Reading an antibody interface one swap at a time: a binder for a DUF6795 domain protein

The target is a DUF6795 domain-containing protein from Pseudoalteromonas sp. SR45-5; the sequence shown may be only one domain of it.

Target sequence: MFGLIKKYDVHMCSEVKGIITLNGNPVEGVLINRSLKFAHKIEKEDQVITASDGAFNMPEVVVESKIPGDMFSHEVTYQLITAIHGGEEYELWSSKLN

The binder is an antibody Fv, a heavy and a light variable domain, numbered sequentially along each chain.

Starting design: VH: QVQLQESGPGLVKPSETLSLTCTVSGGKPKTSLYLDTWIRQSPGKGLEWIGHIDNEGDTHYNPSLKSRLTISIDTSKTQFSLKLSSVTAADTAIYYCVRELIMLNTNIWGQGTMVTVSS VL: DIQMTQSPSSLSASVGDRVTITCQASQDIDDGVNWYQQKPGKAPKLLIYDADKLQTGVPSRFSGSGSGTDFTFTISSLQPEDIATYFCQHASYYSQAFGGGTKVEIK

Structure prediction before any mutation:
Amino acid sequence: MFGLIKKYDVHMCSEVKGIITLNGNPVEGVLINRSLKFAHKIEKEDQVITASDGAFNMPEVVVESKIPGDMFSHEVTYQLITAIHGGEEYELWSSKLN
Amino acid sequence: QVQLQESGPGLVKPSETLSLTCTVSGGKPKTSLYLDTWIRQSPGKGLEWIGHIDNEGDTHYNPSLKSRLTISIDTSKTQFSLKLSSVTAADTAIYYCVRELIMLNTNIWGQGTMVTVSS
Amino acid sequence: DIQMTQSPSSLSASVGDRVTITCQASQDIDDGVNWYQQKPGKAPKLLIYDADKLQTGVPSRFSGSGSGTDFTFTISSLQPEDIATYFCQHASYYSQAFGGGTKVEIK
């Protein structure tokens, strides 16, 4: 019986596109790290590296969970995007979605 | 290394307001995703969550304390505070401040400060 | 709100014994349980997060298990330095609750 455990598609993060600059100049080879956390448990992490024009692109993230990700569950999705350059980590984006 | 230190009066009279500050030192946080939390501990109730404030200023309070409780954070994010009004002897406890680092699955505790409510 | 019922309130065991502590949540909280160790005069120290994940630097004799409402914390071989009070905690963005604690002593 395939109805015993309900599972939901939880949207954790949209596609992300951007350009990394330093003092207005595009920066190649910057490591972009995205960390996502839903319901204090479900964690996803992915990484990309900036192109010669400083551009990067990260795909949409959707996961299956038995905990609904909509307003009815009152669960939180955390989103953190950082850039790692020269041994230093810079926060590009952070969000708490209810 | 990041450190938390509670400060404020150790003795408060009944019916007055308990006021504590947590000072966060040791540099800026590496991430802005955290919860700044107050927890107290007494012989009668053990560990009790008081409430917390996120990095955007949104608060959630223990329902049993909510009507008397204000938690706030300063604009530099290096201090957060607790105000608990109309205190009684039941509010006597060790008060801890805690910074919970959501994306790192860890937290940093202050050493705790004893607050006694007595005439 | 969510309540955590922890048992036993105290126990006494010999060095090398397996120690088991339980917590029951008043409703399904999935894996949202942390376990803390507190020694006298000190702040609690996080040992286990998300029910079964060992915090960095914590000895492997400590473990946790469970999901839903029933959670277990285990010390596989009790050591003299493990004398402490242990607490379970549910934590979420909206609220937190602690279990009543378990005082662990050596016989």
């Amino acid at each position: 019986m395939f109805g015993l455990i309900k599972k939901y598609d939880v949207h954790m993060c949209s596609e992300v596109k951007g350009i990394i600059t330093l003092n207005g100049n595009p920066v190649e080879g910057v490591l972009i790290n995205r960390s996502l956390k839903f319901a204090h448990k479900i964690e996803k992490e992915d990484q990309v590296i900036t192109a010669s024009d400083g551009a990067f692109n990260m795909p949409e993230v959707v996961v299956e969970s038995k905990i609904p990700g909509d307003m009815f569950s009152h669960e939180v999705t955390y989103q953190l995007i950082t850039a790692i350059h020269g041994g230093e980590e810079y926060e590009l984006w952070s969000s708490k979605l209810n | 290394q990041v450190q938390l230190q509670e400060s404020g009066p150790g003795l408060v009279k009944p019916s007055e307001t308990l006021s504590l500050t947590c000072t966060v030192s040791g540099g800026k946080p590496k991430t802005s995703l955290y919860l700044d939390t107050w927890i107290r501990q007494s012989p009668g109730k053990g560990l009790e969550w008081i409430g917390h404030i996120d990095n955007e200023g949104d608060t959630h309070y223990n329902p049993s304390l909510k009507s008397r409780l204000t938690i706030s954070i300063d604009t530099s994010k290096t201090q957060f505070s607790l105000k608990l009004s109309s205190v009684t002897a039941a509010d006597t406890a060790i008060y801890y401040c805690v910074r919970e680092l959501i994306m790192l699955n860890t937290n940093i505790w202050g050493q705790g400060t004893m607050v006694t409510v007595s005439s | 709100d969510i309540q955590m019922t922890q048992s036993p309130s105290s126990l006494s065991a010999s060095v090398g014994d397996r120690v088991t502590i339980t917590c029951q949540a008043s409703q399904d909280i999935d894996d949202g349980v942390n376990w803390y160790q507190q020694k006298p005069g000190k702040a609690p120290k996080l040992l286990i997060y998300d029910a079964d994940k060992l915090q960095t630097g914590v000895p492997s004799r400590f473990s946790g298990s469970g999901s839903g409402t029933d959670f277990t914390f285990t010390i596989s071989s009790l050591q003299p330095e493990d004398i402490a009070t242990y607490f379970c905690q549910h934590a979420s963005y909206y609220s937190q609750a602690f279990g009543g604690g378990t005082k662990v002593e050596i016989k």

Every structure and every outcome below was computed; none was measured in a laboratory. Binder residues are always labelled heavy or light, and all others belong to the target.

In the starting model, the antibody sat across strands of the target and neighbouring loops. The third heavy loop (CDR-H3) lay over the middle of the site, where heavy Met103 packed against Ser35, Leu36, Lys37, Tyr78 and Leu80, and heavy Ile102 packed against Tyr78. In the first heavy loop (CDR-H1), heavy Ser32 hydrogen-bonded to Glu91 and Ser94. In the second (CDR-H2), heavy Asp54, Glu56 and Asp58 all formed salt bridges with Lys96. The third light loop (CDR-L3) placed light Tyr93 and Tyr94 near His74, Val76 and Lys96. Each trial changed one or more residues of the current lead, and a variant replaced that lead only if it was predicted to be better.

1. Trial 1 made the heavy-chain swap D54F in CDR-H2. The old aspartate formed a salt bridge with the target's Lys96. Next to the current lead, the D54F variant was predicted to bind about equally well, so the lead stayed as it was. The new phenylalanine packed against Tyr78 and Lys96. Aromatic contact may have made up for the lost charge pairing, particularly with two other acids still facing that lysine.

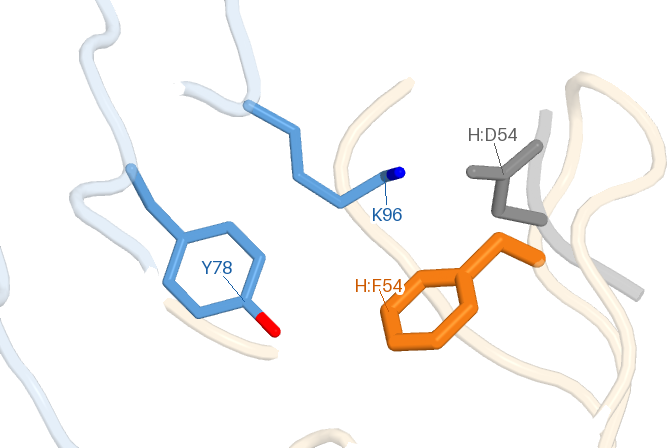
Heavy D54F beside the target's Tyr78 and Lys96, with the old side chain in gray, the new one in orange and target residues in blue. Only one of the repeated predictions is pictured each time, with dashes for its possible hydrogen bonds; the text goes by what most predictions agree on, which may be fewer bonds.

2. Trial 2 joined two heavy-chain swaps, S32K/I102W. Heavy Ser32, in CDR-H1, hydrogen-bonded to Glu91 through its backbone and to Glu91 and Ser94 through its side chain. Heavy Ile102, in CDR-H3, made a backbone hydrogen bond to Lys37 and packed against Tyr78. With S32K/I102W in place, the binder was predicted to underperform the current lead by a wide margin, and the lead was kept. Neither new side chain could be placed reliably in the model, so its contacts cannot explain the result. Tryptophan's bulk is one possible cause, but the two swaps were not separated.

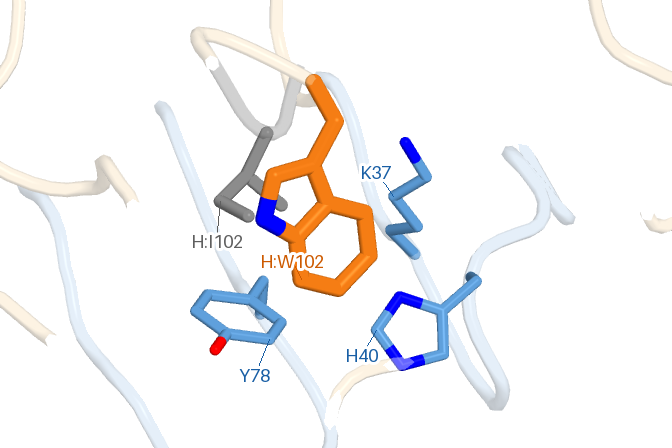
Heavy I102W near the target's Lys37, His40 and Tyr78.

3. Trial 3 made a single heavy-chain swap, M103F, at the centre of CDR-H3. The methionine packed against Ser35, Leu36, Lys37, Tyr78 and Leu80. Summary for M103F: a predicted improvement, and the variant became the current lead. Phenylalanine kept all of those contacts and added Gln79. A flat aromatic ring probably suits this mixed patch, which includes a tyrosine, better than methionine's chain.

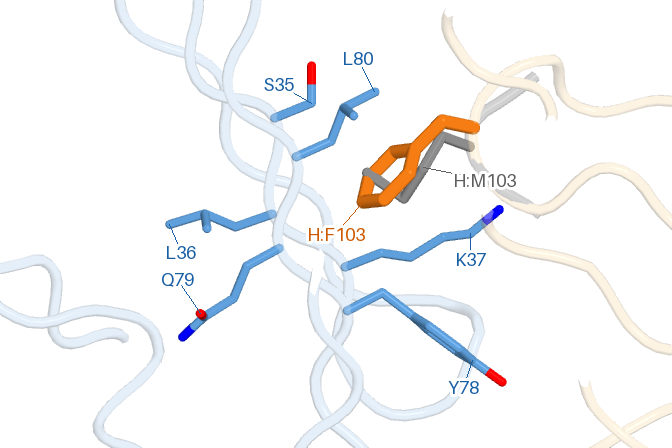
Heavy M103F over the target's Ser35, Leu36, Lys37, Tyr78, Gln79 and Leu80.

4. Trial 4 combined heavy E100P/N105Q, both in CDR-H3, with light Y94L in CDR-L3. Heavy Glu100 hydrogen-bonded to His40 and heavy Asn105 to Lys37, while light Tyr94 packed against His74 and hydrogen-bonded to its backbone. The effect of the three swaps on predicted binding was negative, and the lead stayed. Heavy Pro100 held no steady contact, heavy Gln105 touched Lys37 and Glu43 only fleetingly, and light Leu94 kept its packing but not its hydrogen bond. Light Asp31 and Gly32 gained hydrogen bonds to His40, while heavy Lys30 lost its packing against Glu89. The lost polar contacts may have mattered, though no single swap can be blamed.

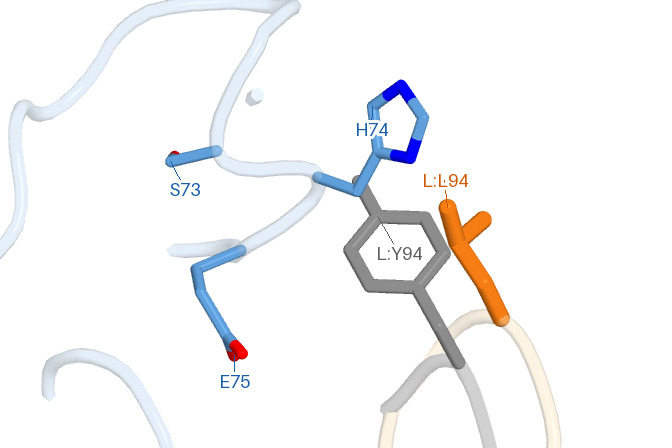
Light Y94L near the target's Ser73, His74 and Glu75.

5. Trial 5 combined heavy E56W/F103Y with light Y93F. Heavy Glu56 packed against Lys96 and formed a salt bridge with it. Heavy Phe103 covered the central patch from Ser35 to Leu80, and light Tyr93 packed against Val76 and Lys96 and hydrogen-bonded to Lys96. Status of the trio: predicted affinity diminished versus the current lead, which was retained. Heavy Trp56 packed against Tyr78, Ser95 and Lys96. Heavy Tyr103 gained side-chain hydrogen bonds to the backbone of Ser35 and Tyr78 but lost Leu36 and Gln79. Light Phe93 packed against Lys37, Val76 and Tyr78. One plausible cost was the loss of two polar links to Lys96, from heavy Glu56 and light Tyr93.

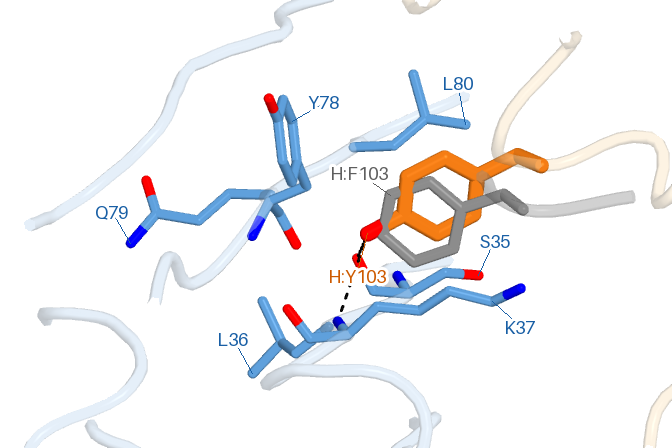
Heavy F103Y over the target's Ser35, Leu36, Lys37, Tyr78, Gln79 and Leu80.

6. Trial 6 made three heavy-chain swaps, K30Y/D54E/I102V. Heavy Lys30, in CDR-H1, packed against Leu80 and Glu89 and formed a salt bridge with Glu89. Heavy Asp54 paired with Lys96, and heavy Ile102 bonded to Lys37 through its backbone and packed against Tyr78. Swapping in K30Y/D54E/I102V was predicted to leave a weaker binder of the target, so the lead did not change. Heavy Tyr30 still packed against Glu89, heavy Glu54 kept the salt bridge, and heavy Val102 kept both of its predecessor's contacts. Heavy Glu56 lost its salt bridge with Lys96. Removing the positive charge of heavy Lys30 beside an acidic residue may have contributed.

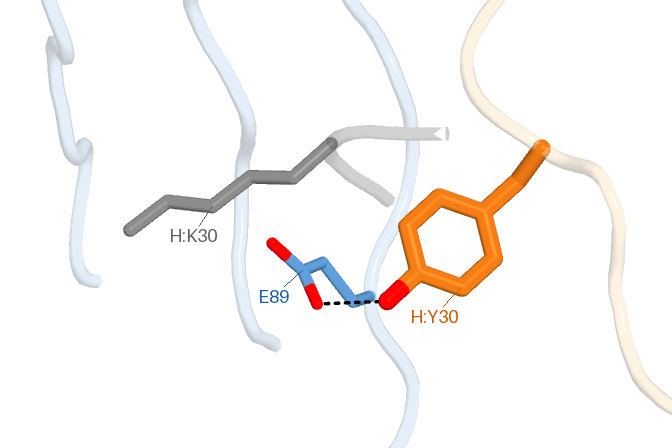
Heavy K30Y near the target's Glu89, with the old binder laid onto the new pose.

7. Trial 7 paired heavy F103W with light Y94F. Heavy Phe103 packed across the central patch, and light Tyr94 packed against His74 and hydrogen-bonded to its backbone. Next to the current lead, the F103W/Y94F variant was predicted to bind worse, and the lead was kept. Heavy Trp103 touched the same six residues as before. Light Phe94 packed against His74, Glu75 and Val76, but without the hydroxyl it lost the hydrogen bond. That loss may have counted, though the larger heavy side chain could be equally responsible.

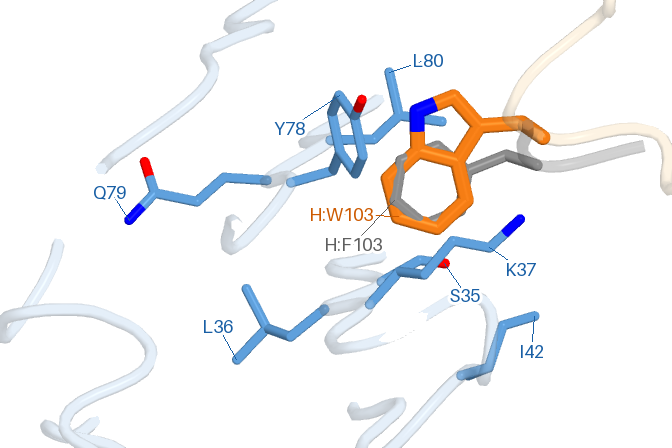
Heavy F103W over the target's Ser35, Leu36, Lys37, Ile42, Tyr78, Gln79 and Leu80.

8. Trial 8 made two heavy-chain swaps in CDR-H2, E56K/D58L. Both old side chains formed salt bridges with Lys96, and heavy Glu56 also packed against it. With E56K/D58L in place, the binder was predicted to underperform the current lead, which stayed. Heavy Lys56 brushed only Ser94, and heavy Leu58 held no steady contact. Heavy Asp54 and light Tyr93 also lost their polar links to Lys96. The likely reason is charge: two acids facing a lysine gave way to another lysine and a neutral side chain.

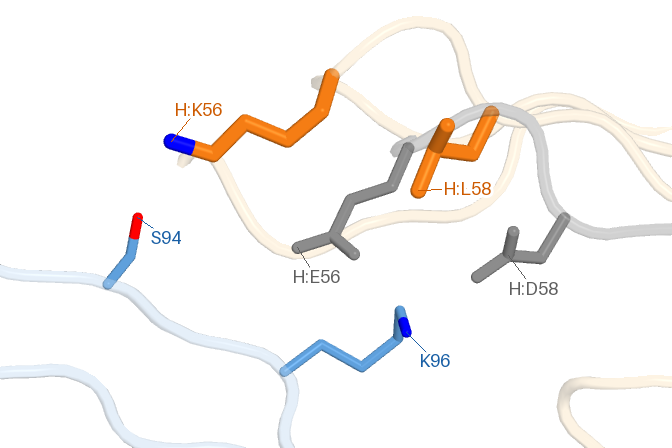
Heavy E56K and D58L near the target's Ser94 and Lys96.

9. Trial 9 made three heavy-chain swaps, S32D/L33N/F103Q. Heavy Ser32 hydrogen-bonded to Glu91, heavy Leu33 packed against Tyr78 and Ser94, and heavy Phe103 covered the central patch. Summary for S32D/L33N/F103Q: a large predicted setback, with the lead unchanged. Heavy Asp32 set a negative charge close to Glu91. Heavy Asn33 kept Tyr78 and hydrogen-bonded to the backbone of Gln79. Heavy Gln103 hydrogen-bonded to the backbone of Ser35 and Tyr78 but packed only against Leu80. Repulsion between like charges and the loss of nonpolar cover probably both hurt, in unknown proportions.

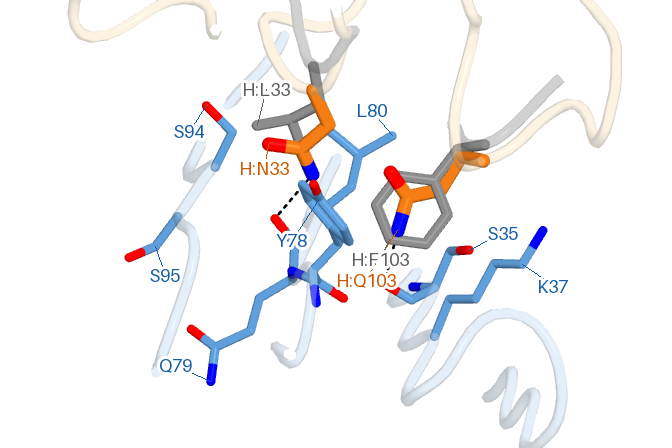
Heavy F103Q and L33N near the target's Ser35, Lys37, Tyr78, Gln79, Leu80, Ser94 and Ser95.

10. Trial 10 combined heavy T31I/L104G with light Y93D. Heavy Thr31, in CDR-H1, and heavy Leu104, in CDR-H3, had no steady contact with the target. Light Tyr93 packed against Val76 and Lys96 and hydrogen-bonded to Lys96. The effect of the three swaps on predicted binding was positive, and all three entered the new lead. Heavy Ile31 now packed against Leu80, while heavy Gly104 still touched nothing steadily. Light Asp93 packed against His40 and hydrogen-bonded to its backbone. Heavy Lys30 formed a salt bridge with Glu88, although heavy Glu56 lost its own with Lys96. The new nonpolar contact at heavy 31 and the polar one at light 93 are both plausible contributors, but the trial did not separate them.

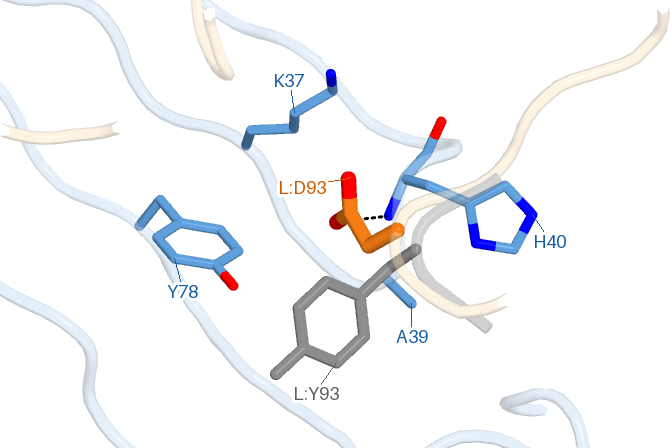
Light Y93D near the target's Lys37, Ala39, His40 and Tyr78, with the old binder laid onto the new pose.

11. Trial 11 combined heavy S32R/I102E with light D93S. Heavy Ser32 hydrogen-bonded to Glu91 and Ser94, and heavy Ile102 bonded to Lys37 through its backbone and packed against Tyr78. Light Asp93 packed against His40 and hydrogen-bonded to its backbone. Status of the trio: predicted affinity strongly diminished versus the current lead, which was kept. Yet heavy Arg32 formed a salt bridge with Glu91 and a hydrogen bond to Ser94, and heavy Glu102 kept both old contacts. Light Ser93 bonded to His40 through its backbone and packed against Val76. The contacts do not account for so large a drop; a charged side chain replacing the nonpolar heavy Ile102 is one candidate.

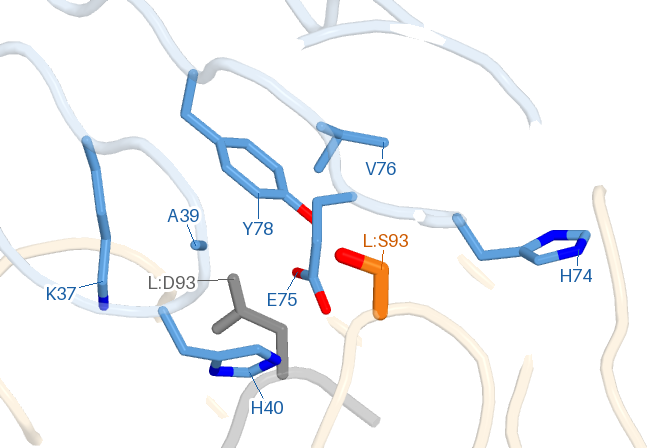
Light D93S near the target's Lys37, Ala39, His40, His74, Glu75, Val76 and Tyr78.

12. Trial 12 made two heavy-chain swaps in CDR-H3, L101P/T106S. Neither old residue had a steady contact with the target. Swapping in L101P/T106S was predicted to leave a stronger binder, and both changes joined the current lead. The new proline and serine made no steady contact either. The only listed gain was elsewhere, where heavy Ile31 now also packed against Glu89. The contacts do not explain the improvement, nor show which swap mattered.

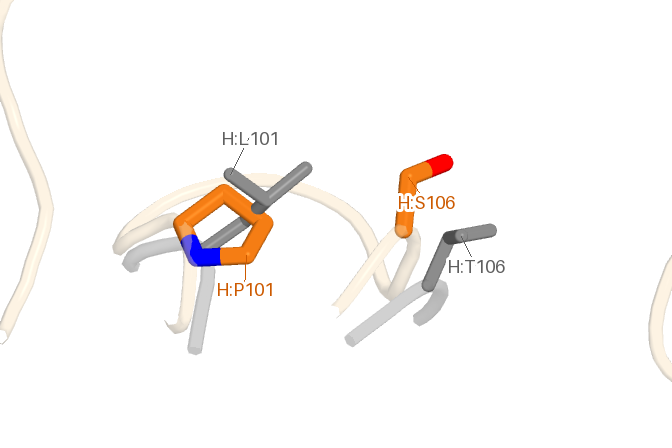
Heavy L101P and T106S, with no target residue close enough to be drawn.

13. Trial 13 made three heavy-chain swaps, I31V/E100D/F103M. Heavy Ile31 packed against Leu80 and Glu89, heavy Glu100 had no steady contact in this lead, and heavy Phe103 packed against Ser35, Leu36, Lys37, Tyr78 and Leu80. Next to the current lead, the I31V/E100D/F103M variant was predicted to bind far worse, and the lead stayed. Heavy Val31 kept only Leu80, heavy Asp100 touched nothing steadily, and heavy Met103 kept its predecessor's contacts and added Gln79. Light Asp93 also reached Val76. Losing the aromatic ring at heavy 103 fits the drop, as trial 3 had favored that ring, but the size of the fall remains unexplained.

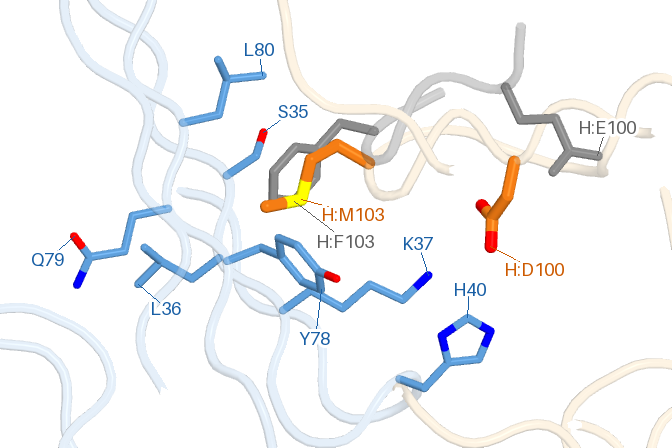
Heavy F103M and E100D near the target's Ser35, Leu36, Lys37, His40, Tyr78, Gln79 and Leu80.

14. Trial 14 paired heavy S32A with light S92G. Heavy Ser32 hydrogen-bonded to Glu91 through backbone and side chain, and to Ser94 as well. Light Ser92, in CDR-L3, made only passing contact with His40. With S32A/S92G in place, the binder was predicted to underperform the current lead, which was kept. Heavy Ala32 retained the backbone hydrogen bond alone, light Gly92 had no steady contact, and heavy Ile31 lost Glu89. The missing hydroxyl at heavy 32 is a likely contributor.

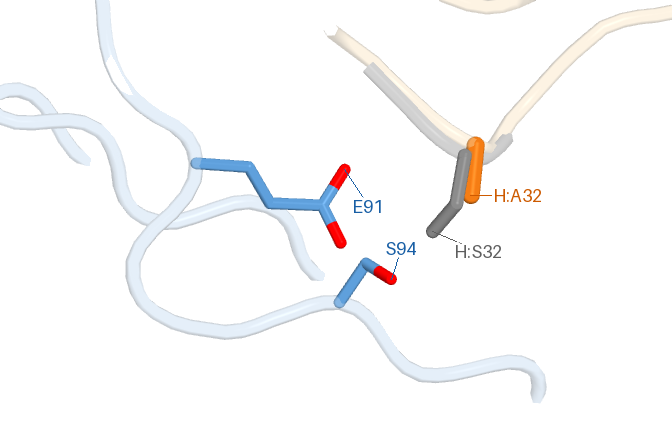
Heavy S32A near the target's Glu91 and Ser94.

15. Trial 15 made two heavy-chain swaps in CDR-H2, E56S/H60K. In this lead, heavy Glu56 packed against Lys96 without a salt bridge, and heavy His60 made only slight contact with His74. Summary for E56S/H60K: a neutral change by prediction, so the lead stayed as it was. Heavy Ser56 grazed Lys96, heavy Lys60 held nothing steadily, and light Tyr94 lost its packing against His74. With no salt bridge at heavy 56 to lose, the swap may have cost little.

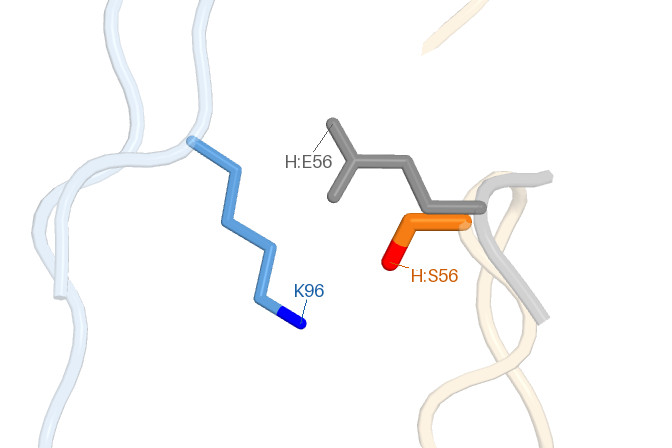
Heavy E56S near the target's Lys96.

16. Trial 16 made one heavy-chain swap, F103W. The phenylalanine packed against Ser35, Leu36, Lys37, Tyr78 and Leu80. The effect of F103W on predicted binding was negative, and the lead was kept. Heavy Trp103 held every old contact and added Gln79. Heavy Asp54 gained a hydrogen bond to Tyr78, while heavy Ile31 lost Glu89. More contacts did not mean a better prediction here; tryptophan may simply be too large for the spot.

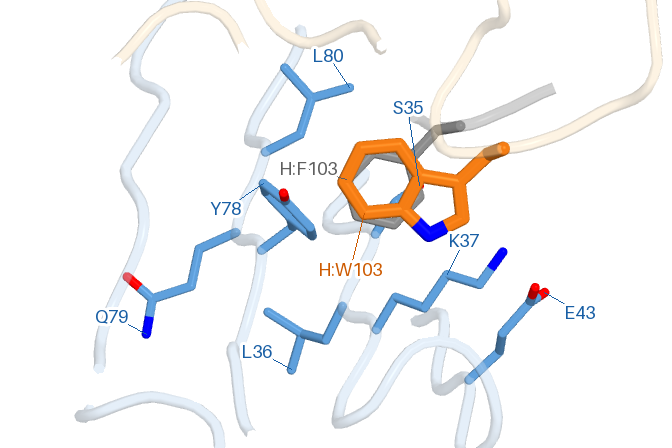
Heavy F103W near the target's Ser35, Leu36, Lys37, Glu43, Tyr78, Gln79 and Leu80.

17. Trial 17 made two heavy-chain swaps, D58G/I102S. Heavy Asp58 formed a salt bridge with Lys96, and heavy Ile102 bonded to Lys37 through its backbone and packed against Tyr78. Status of D58G/I102S: predicted affinity strongly diminished versus the current lead, which remained in place. Heavy Gly58 had no steady contact, while heavy Ser102 kept both contacts of the isoleucine. The whole pose shifted: heavy Leu33 moved from Tyr78 to Ser95, and heavy Phe103 gave up Leu36 for Ile42 and Gln79. Losing a charge partner for Lys96 and a nonpolar side chain at heavy 102 may both have contributed.

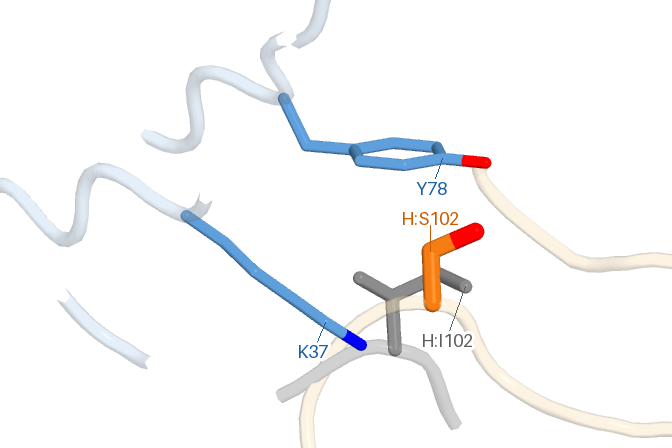
Heavy I102S near the target's Lys37 and Tyr78.

The best design overall was the lead set in trial 12. It carried heavy T31I, L101P, M103F, L104G and T106S, together with light Y93D. It was predicted to bind far better than the starting design, with moderate confidence in its modelled interface.

Final design: VH: QVQLQESGPGLVKPSETLSLTCTVSGGKPKISLYLDTWIRQSPGKGLEWIGHIDNEGDTHYNPSLKSRLTISIDTSKTQFSLKLSSVTAADTAIYYCVREPIFGNSNIWGQGTMVTVSS VL: DIQMTQSPSSLSASVGDRVTITCQASQDIDDGVNWYQQKPGKAPKLLIYDADKLQTGVPSRFSGSGSGTDFTFTISSLQPEDIATYFCQHASDYSQAFGGGTKVEIK

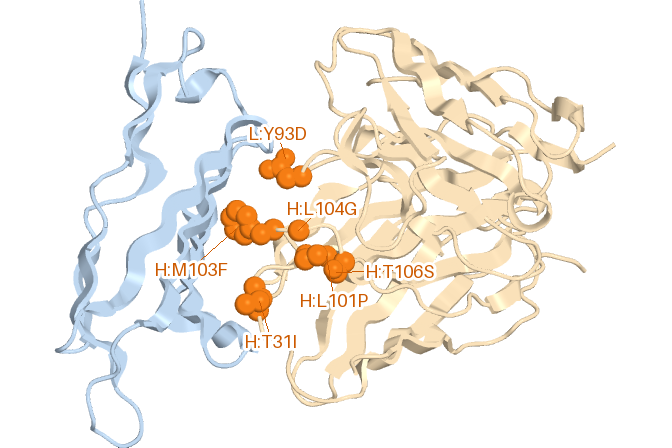
The whole final complex, with the target in pale blue, the binder in pale orange and the side chains that differ from the start as orange spheres.

What does this target want from a binder? The predictions favor an aromatic side chain of middling size at heavy 103, over Ser35, Leu36, Lys37, Tyr78 and Leu80. Phenylalanine beat methionine and tryptophan in single swaps, while tyrosine and glutamine appeared only in weaker combinations. Next to it, isoleucine at heavy 102 looks worth keeping: tryptophan, valine, glutamate and serine all came in losing sets, though never alone.

Along the acidic edge, the predictions favor a small hydroxyl side chain at heavy 32, facing Glu91 and Ser94. Lysine, aspartate, arginine and alanine there all belonged to losing sets. A positive charge at heavy 30 suits the neighbouring glutamates, and isoleucine at heavy 31 adds nonpolar contact with Leu80; both lessons rest on combined swaps.

Lys96 calls for acidic partners, but not equally at each position. Heavy 54 accepted phenylalanine, and heavy 56 accepted serine alongside another swap. Heavy 58 is best left as aspartate, since both sets that removed it lost. Adding a lysine opposite Lys96 is best avoided.

On the light chain, aspartate at 93 came in with an improvement and reached His40, while tyrosine at 94 was never bettered by leucine or phenylalanine. Finally, the gain that came with heavy L101P/T106S is a reminder that residues without target contacts can matter to a prediction, even when the model does not show why.